The target is a DUF6455 domain-containing protein from Rhodobacterales.

Target sequence: MSDRETLRRHAGLVDKMATTLGVDLQEVAIEGSLRFDEISDAVLRCAECPNPGHCEAFLARYPAASKAPEYCRNTELLSRLIP

Starting nanobody, numbered sequentially along the chain: EVQLVESGGGLVQPGGSLRLSCAASGRSISYLDTAWYRQAPGKGRELVAGITDLDIIIYADSVKGRFTISRDNAKNTLYLQMNSLRPEDTAVYYCVAVSKYPTPYGPFTFDRTEYWGQGTLVTVSS

Co-folded model of the target and the binder:
């Protein structure tokens, strides 16, 4: 129960972080730039985030950004997807 | 190790409905990332809808609101309900499953094996 709720929280964080960096994860999956199965990998990496509270505050404060915070476990993936 | 068998394709009139099924064997579908792809004549394969092992669902814009992906873990079967079908939906539809295994090269690094069904033809024609 808590594991599933944690995964939902982090799925939301992954999506919001991508959007903040100018990436629509669903669109890039449809285009083939992202494998559809990499989305769950990103969620699992995000669930291991050391600072989800800071991530949430960052996303609330910045509607757009050029980089994810240094602690983000998805920086490599997201940098590959930024146009 | 995983085998996928599609069924449910056929000839249907525009505006009609079909339900595609993909029976999986070898592993539980609940541990797999699964999707439907399609390939129209003379075109490449495209993702239609996906459902990950975390139940994250993706739809192509062209099918949103018309198609529904689902799975039944007890029957180990992936489904695609296709409503309001159009001639441009004519294609061979493939069931795809991805199995992921951790590797020793770092945290969250996975080997992947893709499994594809043989495809089922959907023809939408007046």
């Amino acid at each position: 129960m808590s594991d599933r709720e944690t995964l939902r929280r982090h799925a939301g964080l992954v999506d919001k972080m991508a959007t903040t960096l100018g990436v629509d994860l669903q669109e890039v999956a449809i285009e083939g730039s992202l494998r559809f199965d990499e989305i769950s990998d990103a969620v699992l990496r995000c669930a291991e985030c050391p600072n989800p509270g800071h991530c949430e505050a960052f996303l609330a404060r910045y509607p757009a950004a050029s980089k994810a915070p240094e602690y983000c476990r998805n920086t490599e993936l997201l940098s590959r997807l930024i146009p | 190790e995983v085998q996928l068998v599609e069924s449910g394709g056929g000839l249907v009139q525009p505006g009609g409905s079909l339900r595609l099924s993909c029976a999986a064997s070898g592993r539980s579908i609940s541990y797999l990332d699964t999707a439907w792809y399609r390939q129209a004549p003379g075109k490449g394969r495209e993702l239609v809808a996906g459902i990950t092992d975390l139940d994250i669902i993706i739809y192509a814009d062209s099918v949103k609101g018309r198609f529904t992906i689902s799975r039944d873990n007890a029957k180990n079967t992936l489904y695609l309900q296709m409503n309001s079908l159009r001639p441009e939906d004519t294609a061979v539809y493939y069931c795809v499953a991805v199995s992921k295994y951790p590797t020793p090269y770092g945290p969250f690094t996975f080997d992947r094996t893709e499994y594809w069904g043989q495809g089922t033809l959907v023809t939408v024609s007046s």

All structures and binding effects here are computed predictions, not measurements.

If asparagine is introduced in place of the binder's Val98, binding is predicted to weaken. This CDR3 valine rests against the target's Phe36 and Asp37, and the variant has no reliable bound arrangement. A polar amide is probably a poor partner for the phenyl ring, so the starting nanobody remains the parent sequence.

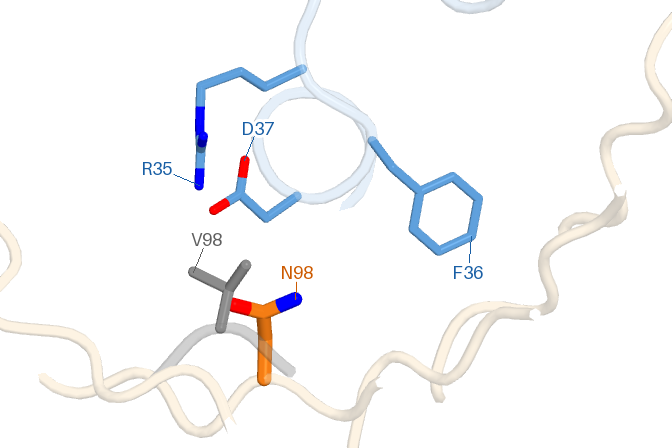
Asparagine (orange) in place of Val98 (gray), with target Arg35, Phe36 and Asp37 in blue. Throughout, dashed lines are the polar contacts of just the one model drawn; the text follows the consensus of the predictions, so the two can differ.

Our calculations indicate that serine in place of Asp33, in CDR1, favors complex formation. Both side chains touch the target's Phe36 and Asp37, but aspartate brings a negative charge close to that of Asp37. Relieving this repulsion seems to outweigh losing a hydrogen bond to target Ser40. Ser33 joins the parent sequence.

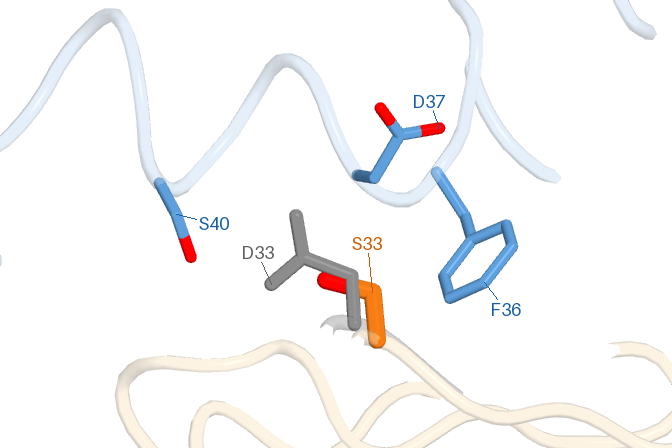
Serine in place of Asp33, with target Phe36, Asp37 and Ser40.

In this model, glutamine in place of Asp53 with tyrosine in place of Leu54 appears to leave the nanobody worse at binding. In CDR2, position 53 loses its hydrogen bond to target Ser40, while the tyrosine reaches target Leu7 but gives up Val43. Either loss could matter, and neither replacement is kept.

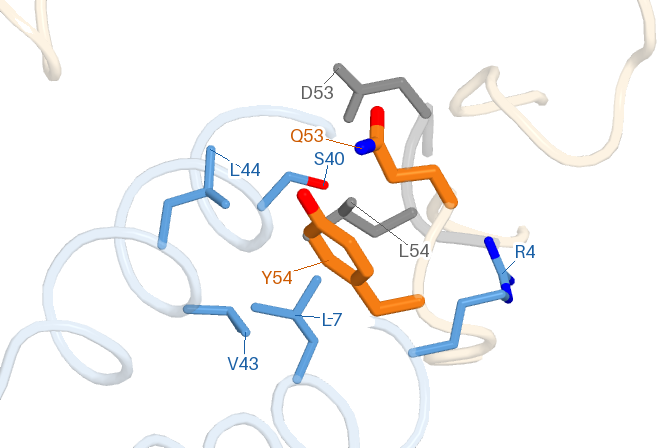
Glutamine and tyrosine in place of Asp53 and Leu54, with target Leu7, Ser40, Val43 and Leu44.

With phenylalanine in place of the binder's Ser33, binding is expected to weaken sharply. No convincing complex emerges, which suggests that the space serine occupies against the target's Phe36 and Asp37 is too tight for a ring.

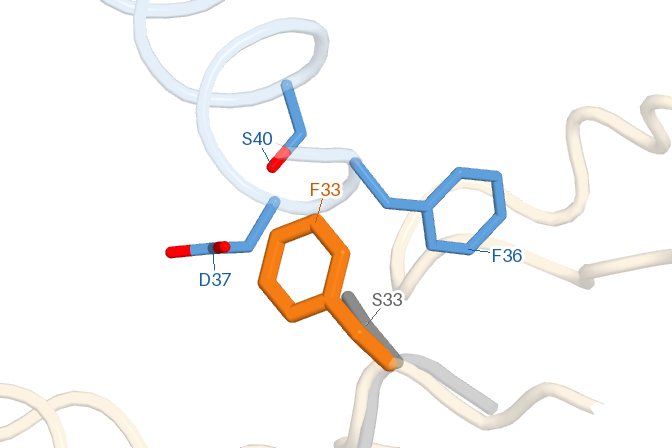
Phenylalanine in place of Ser33, with target Phe36, Asp37 and Ser40.

The calculations indicate that glutamate in place of Asp53 plus leucine in place of Ile58 favors binding. The CDR2 contacts do not explain why: Glu53 loses the bond to target Ser40 and approaches the like-charged Asp41, while Leu58 keeps target Gln26, Phe36 and Ile39 but leaves Ile30. The benefit may be indirect, since binder Lys100 gains a salt bridge to target Asp37 and a hydrogen bond to its backbone. Both replacements enter the parent sequence.

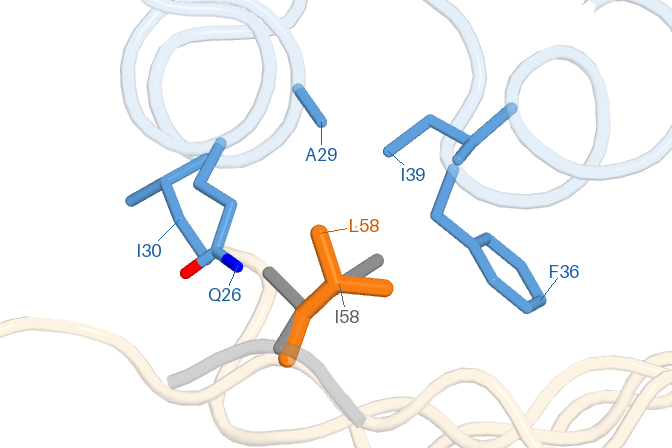
Leucine in place of Ile58, with target Gln26, Ile30, Phe36 and Ile39.

As modeled, aspartates in place of both Ala35 and Phe108 leave the nanobody much worse at binding. Ala35 touches target Phe36, and Phe108 in CDR3 lies along target Leu44, Arg45 and Glu48. The aspartates only graze Phe36 and Arg45, and the binder shifts, shedding contacts with target Ile30 and Ile39. Exchanging nonpolar packing for charge is the likely cost, though the two effects cannot be separated.

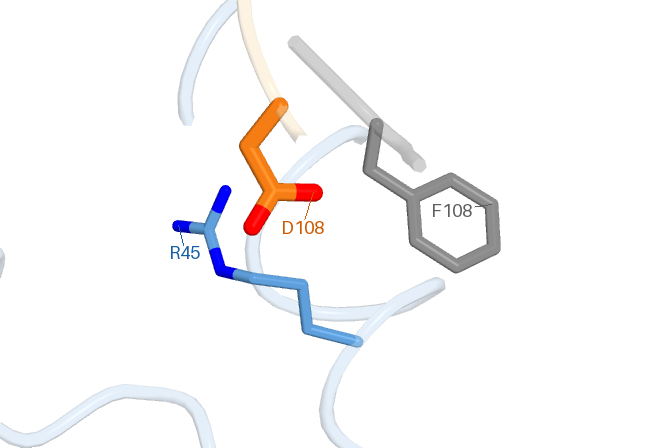
Aspartate in place of Phe108 near target Arg45, with the earlier binder overlaid on the new pose.

If serine goes in place of the binder's Lys100, predicted binding falls steeply. This CDR3 lysine forms salt bridges with the target's Asp37 and Asp41 and hydrogen bonds to the Asp37 backbone. Serine has neither the reach nor the charge, which plausibly explains why the variant cannot be placed with confidence.

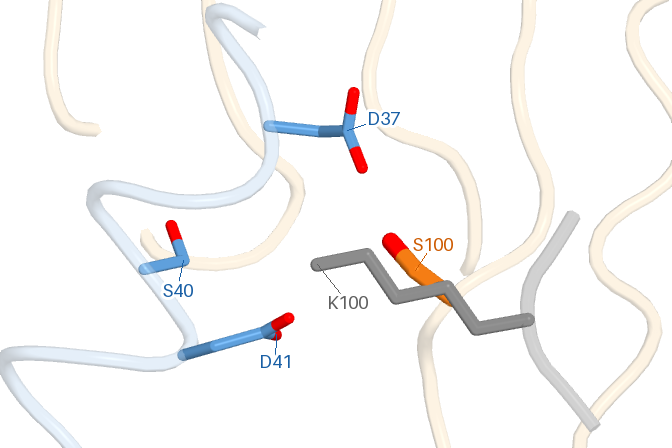
Serine in place of Lys100, overlaid on the earlier pose, with target Asp37, Ser40 and Asp41.

By our calculations, tyrosine in place of Gly50 together with tryptophan in place of Glu114 disfavors the complex. Both new rings touch target Phe36, but Glu114's salt bridge to target Arg35 disappears, as does the hydrogen bond from binder Thr52 to target Ser40. The extra aromatic contact apparently fails to repay those losses.

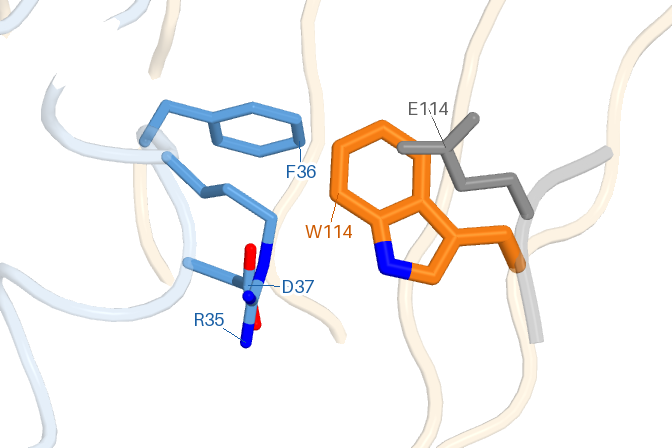
Tryptophan in place of Glu114, with target Arg35, Phe36 and Asp37.

In the model, methionine in place of Ser33 with tryptophan in place of Ala35 makes a far poorer binder. The two small residues sit against target Phe36, and enlarging both leaves no dependable bound structure. Crowding is a reasonable inference, from either replacement or both.

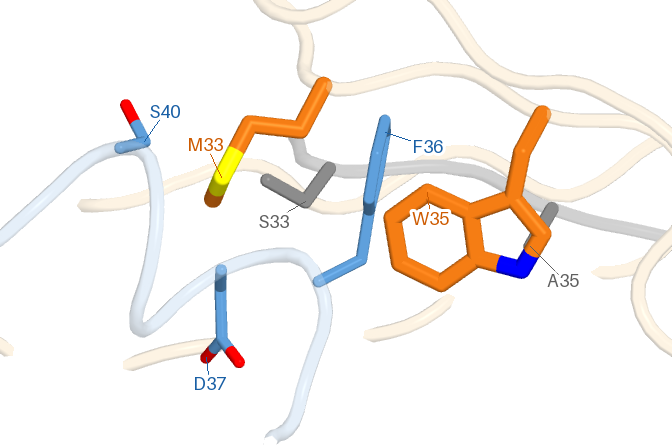
Methionine and tryptophan in place of Ser33 and Ala35, with target Phe36, Asp37 and Ser40.

If aspartate returns in place of the binder's Ser33, binding is predicted to weaken greatly. It regains its hydrogen bond to target Ser40, but binder Thr52 loses its own, and the carboxylate again sits near target Asp37. This supports charge repulsion as the problem with aspartate here.

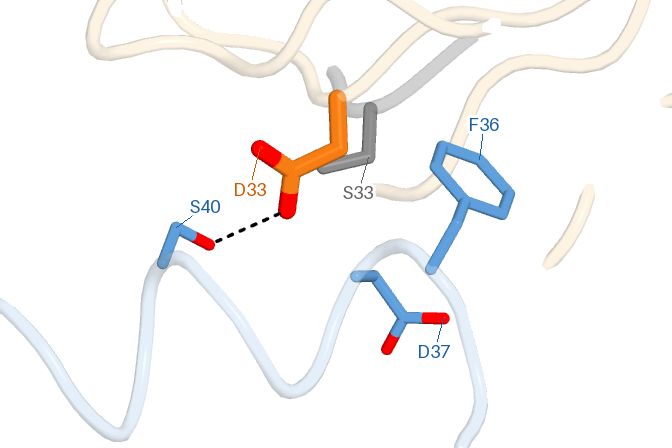
Aspartate in place of Ser33, with target Phe36, Asp37 and Ser40.

Our calculations indicate that aspartate in place of Tyr59 plus histidine in place of Arg112 disfavors binding. Position 59 only brushes target Ile30 either way. Arg112, in CDR3, forms salt bridges with target Asp37 and Asp41, whereas histidine offers hydrogen bonds to Arg35 and Asp41. The lost charge is the likelier cause, although this variant does not isolate it.

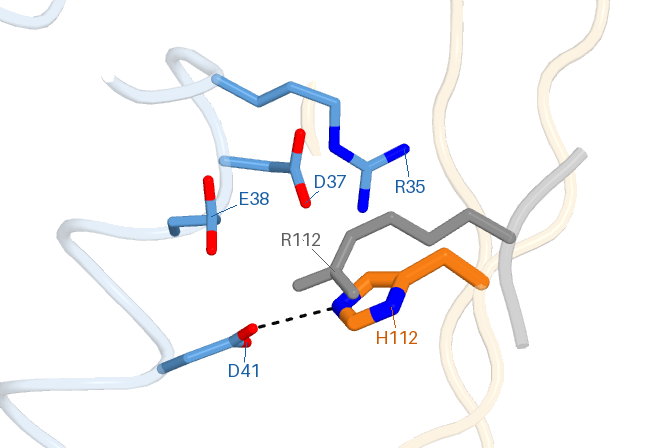
Histidine in place of Arg112, with target Arg35, Asp37 and Asp41.

In this model, aspartate in place of Tyr31 leaves the nanobody no better or worse at binding. Neither side chain at this CDR1 position makes lasting contact with the target, and the parent sequence keeps tyrosine.

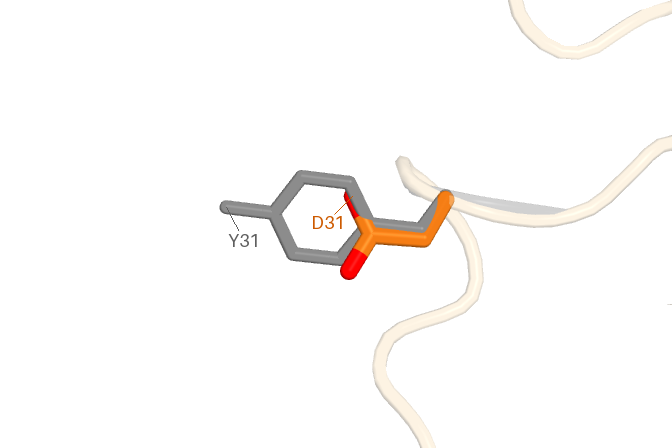
Aspartate in place of Tyr31, with no target residue near enough to draw.

With glutamine in place of Ile56 and tyrosine in place of Lys100, binding is expected to be much weaker. The variant removes a hydrophobic partner for target Ile39 and the lysine's charge facing Asp37 and Asp41, and no trustworthy complex results. Given the earlier serine result at position 100, losing the lysine may be enough.

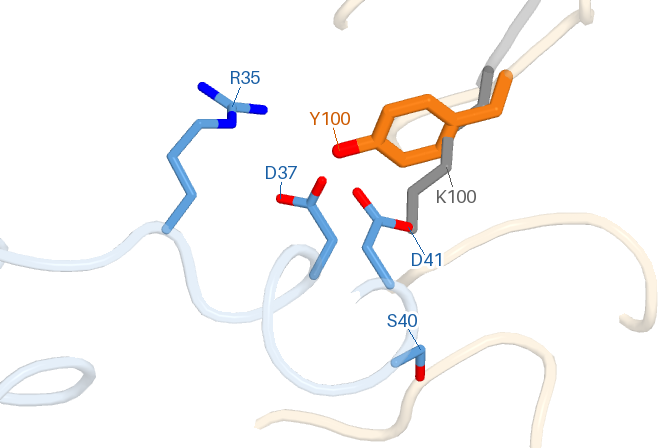
Tyrosine in place of Lys100, overlaid on the earlier pose, with target Asp37, Ser40 and Asp41.

The calculations indicate that isoleucines in place of both Leu58 and Val98 are about neutral for complex formation. Ile58 exchanges target Gln26 for Ile30 while keeping Phe36 and Ile39, and Ile98 touches target Phe36 and Asp37 as valine does. Similar aliphatic groups seem tolerated, and the parent sequence is unchanged.

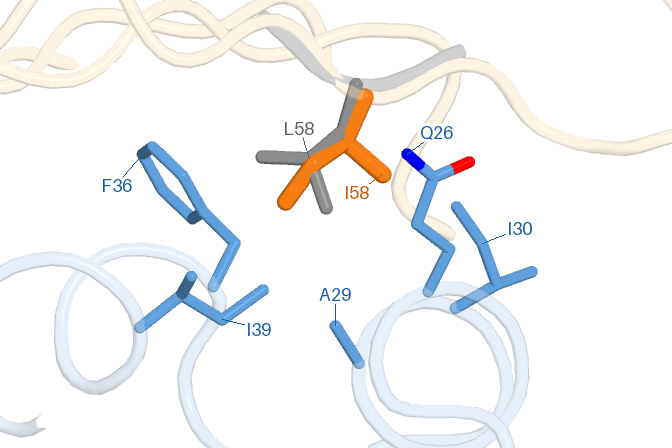
Isoleucine in place of Leu58, with target Gln26, Ile30, Phe36 and Ile39.

As modeled, glutamate in place of Ser33 leaves the nanobody far worse at binding, with no well-defined complex. Glutamate probably combines two liabilities: more bulk beside target Phe36 and a negative charge beside Asp37.

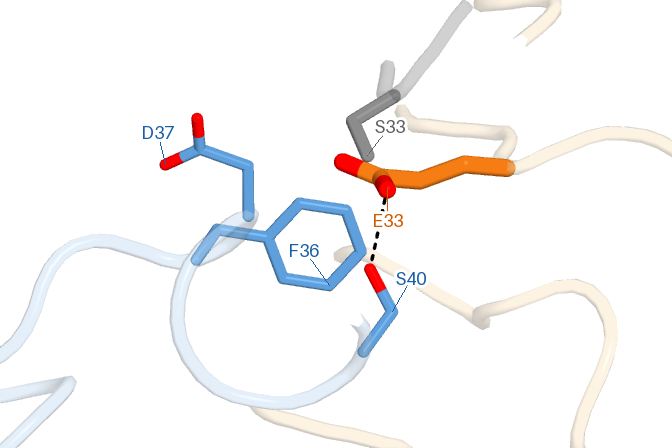
Glutamate in place of Ser33, with target Phe36, Asp37 and Ser40.

If valines are introduced in place of Ser33 and Phe108, predicted binding weakens. Val33 keeps serine's contacts with target Phe36 and Asp37, although binder Ala35 loses touch with Phe36. Val108 retains target Arg45 but no longer reaches Leu44 or Glu48. That smaller footprint may be responsible, but the added bulk at position 33 could contribute.

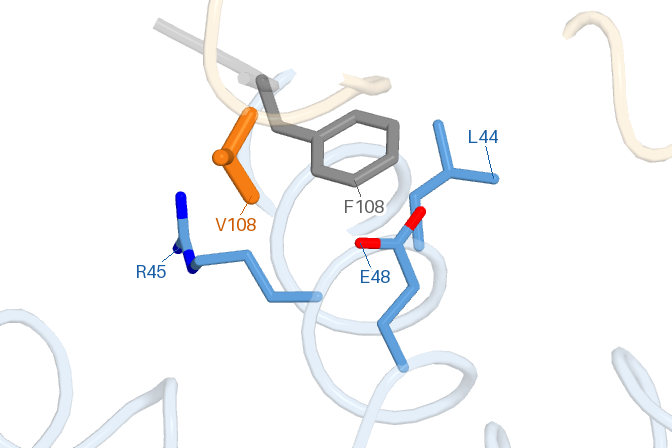
Valine in place of Phe108, with target Leu44, Arg45 and Glu48.

By our calculations, histidine in place of Arg112, on its own, disfavors the complex. The salt bridges to target Asp37 and Asp41 again vanish, and binder Lys100 also loses its bridge to Asp37. A shorter, mostly neutral histidine seems ill suited to this acidic patch, even with binder Tyr59 intact.

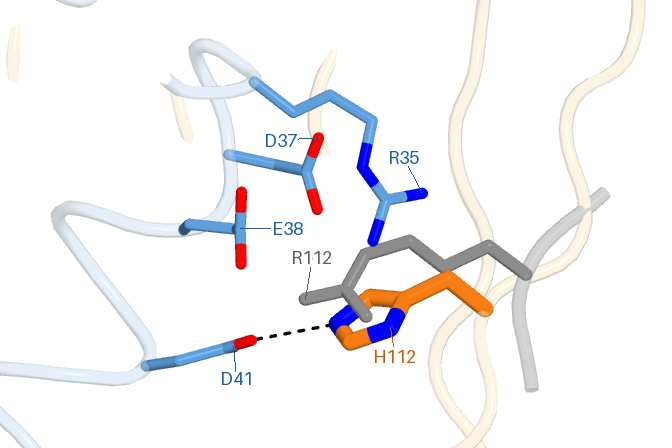
Histidine in place of Arg112, with target Arg35, Asp37, Glu38 and Asp41.

In this model, arginine in place of Thr109 with aspartate in place of Glu114 appears to make a better binder. Thr109 has no stable target contact, whereas arginine extends from CDR3 to form a salt bridge with target Glu76. Asp114 keeps the bridge to target Arg35 but no longer lies against it, and binder Lys100 loses its bridge to target Asp37. The new charge pair is a plausible source of the gain, though neither replacement is tested alone. Both join the parent sequence.

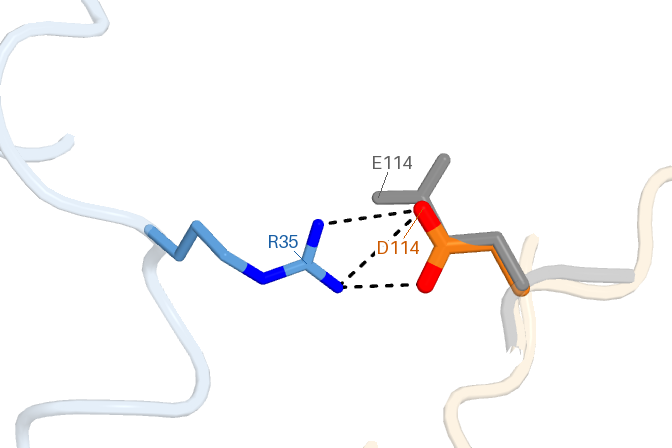
Aspartate in place of Glu114, with target Arg35.

With tryptophan in place of Ile51 and glutamine in place of Thr52, binding is predicted to drop sharply. In CDR2, Ile51 scarcely meets target Phe36, while Thr52 hydrogen bonds to target Ser40. The variant gives no reliable complex to inspect, but the larger residues may break that bond or distort the loop.

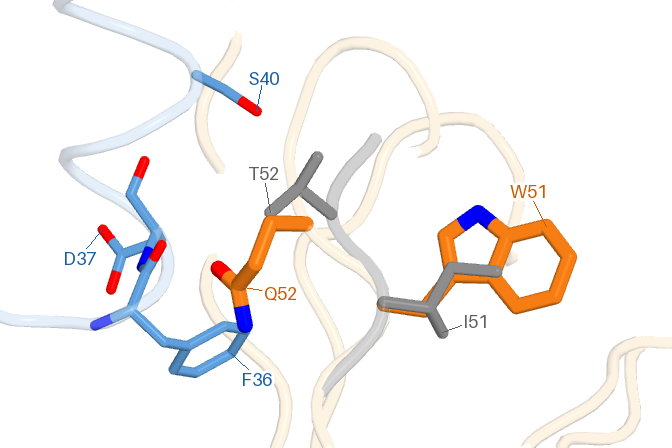
Tryptophan and glutamine in place of Ile51 and Thr52, overlaid on the earlier pose, with target Phe36, Asp37 and Ser40.

The best design overall carries Ser33, Glu53, Leu58, Arg109 and Asp114. It is predicted to bind far better than the starting nanobody, with moderate confidence in the modeled interface.

Final sequence: EVQLVESGGGLVQPGGSLRLSCAASGRSISYLSTAWYRQAPGKGRELVAGITELDIILYADSVKGRFTISRDNAKNTLYLQMNSLRPEDTAVYYCVAVSKYPTPYGPFRFDRTDYWGQGTLVTVSS

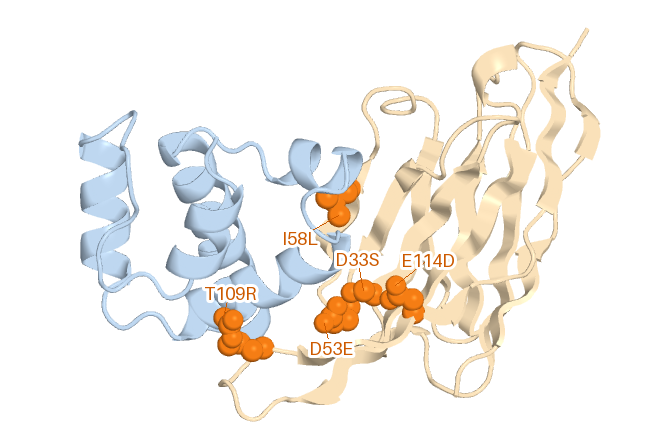
The whole final complex, with the target pale blue, the binder pale orange and side chains that differ from the start as orange spheres.

Against this target, the predictions favor long, positive side chains in CDR3, with Lys100 and Arg112 facing the target's Asp37 and Asp41. The preferred design also pairs Arg109 with target Glu76 and keeps an acid at position 114 for target Arg35. Around target Phe36, the models favor small, uncharged binder residues at 33 and 35 and aliphatic ones at 58 and 98. They also support keeping the binder's Phe108 along target Leu44, Arg45 and Glu48, its Thr52 at target Ser40, and its Leu54 and Ile56 on the nearby hydrophobic surface, although that evidence comes from paired replacements.

The changes to avoid, by these predictions, are bulk or negative charge at binder position 33, polar groups in place of the nonpolar ones against target Phe36, and any loss of positive charge opposite the target's Asp37 and Asp41.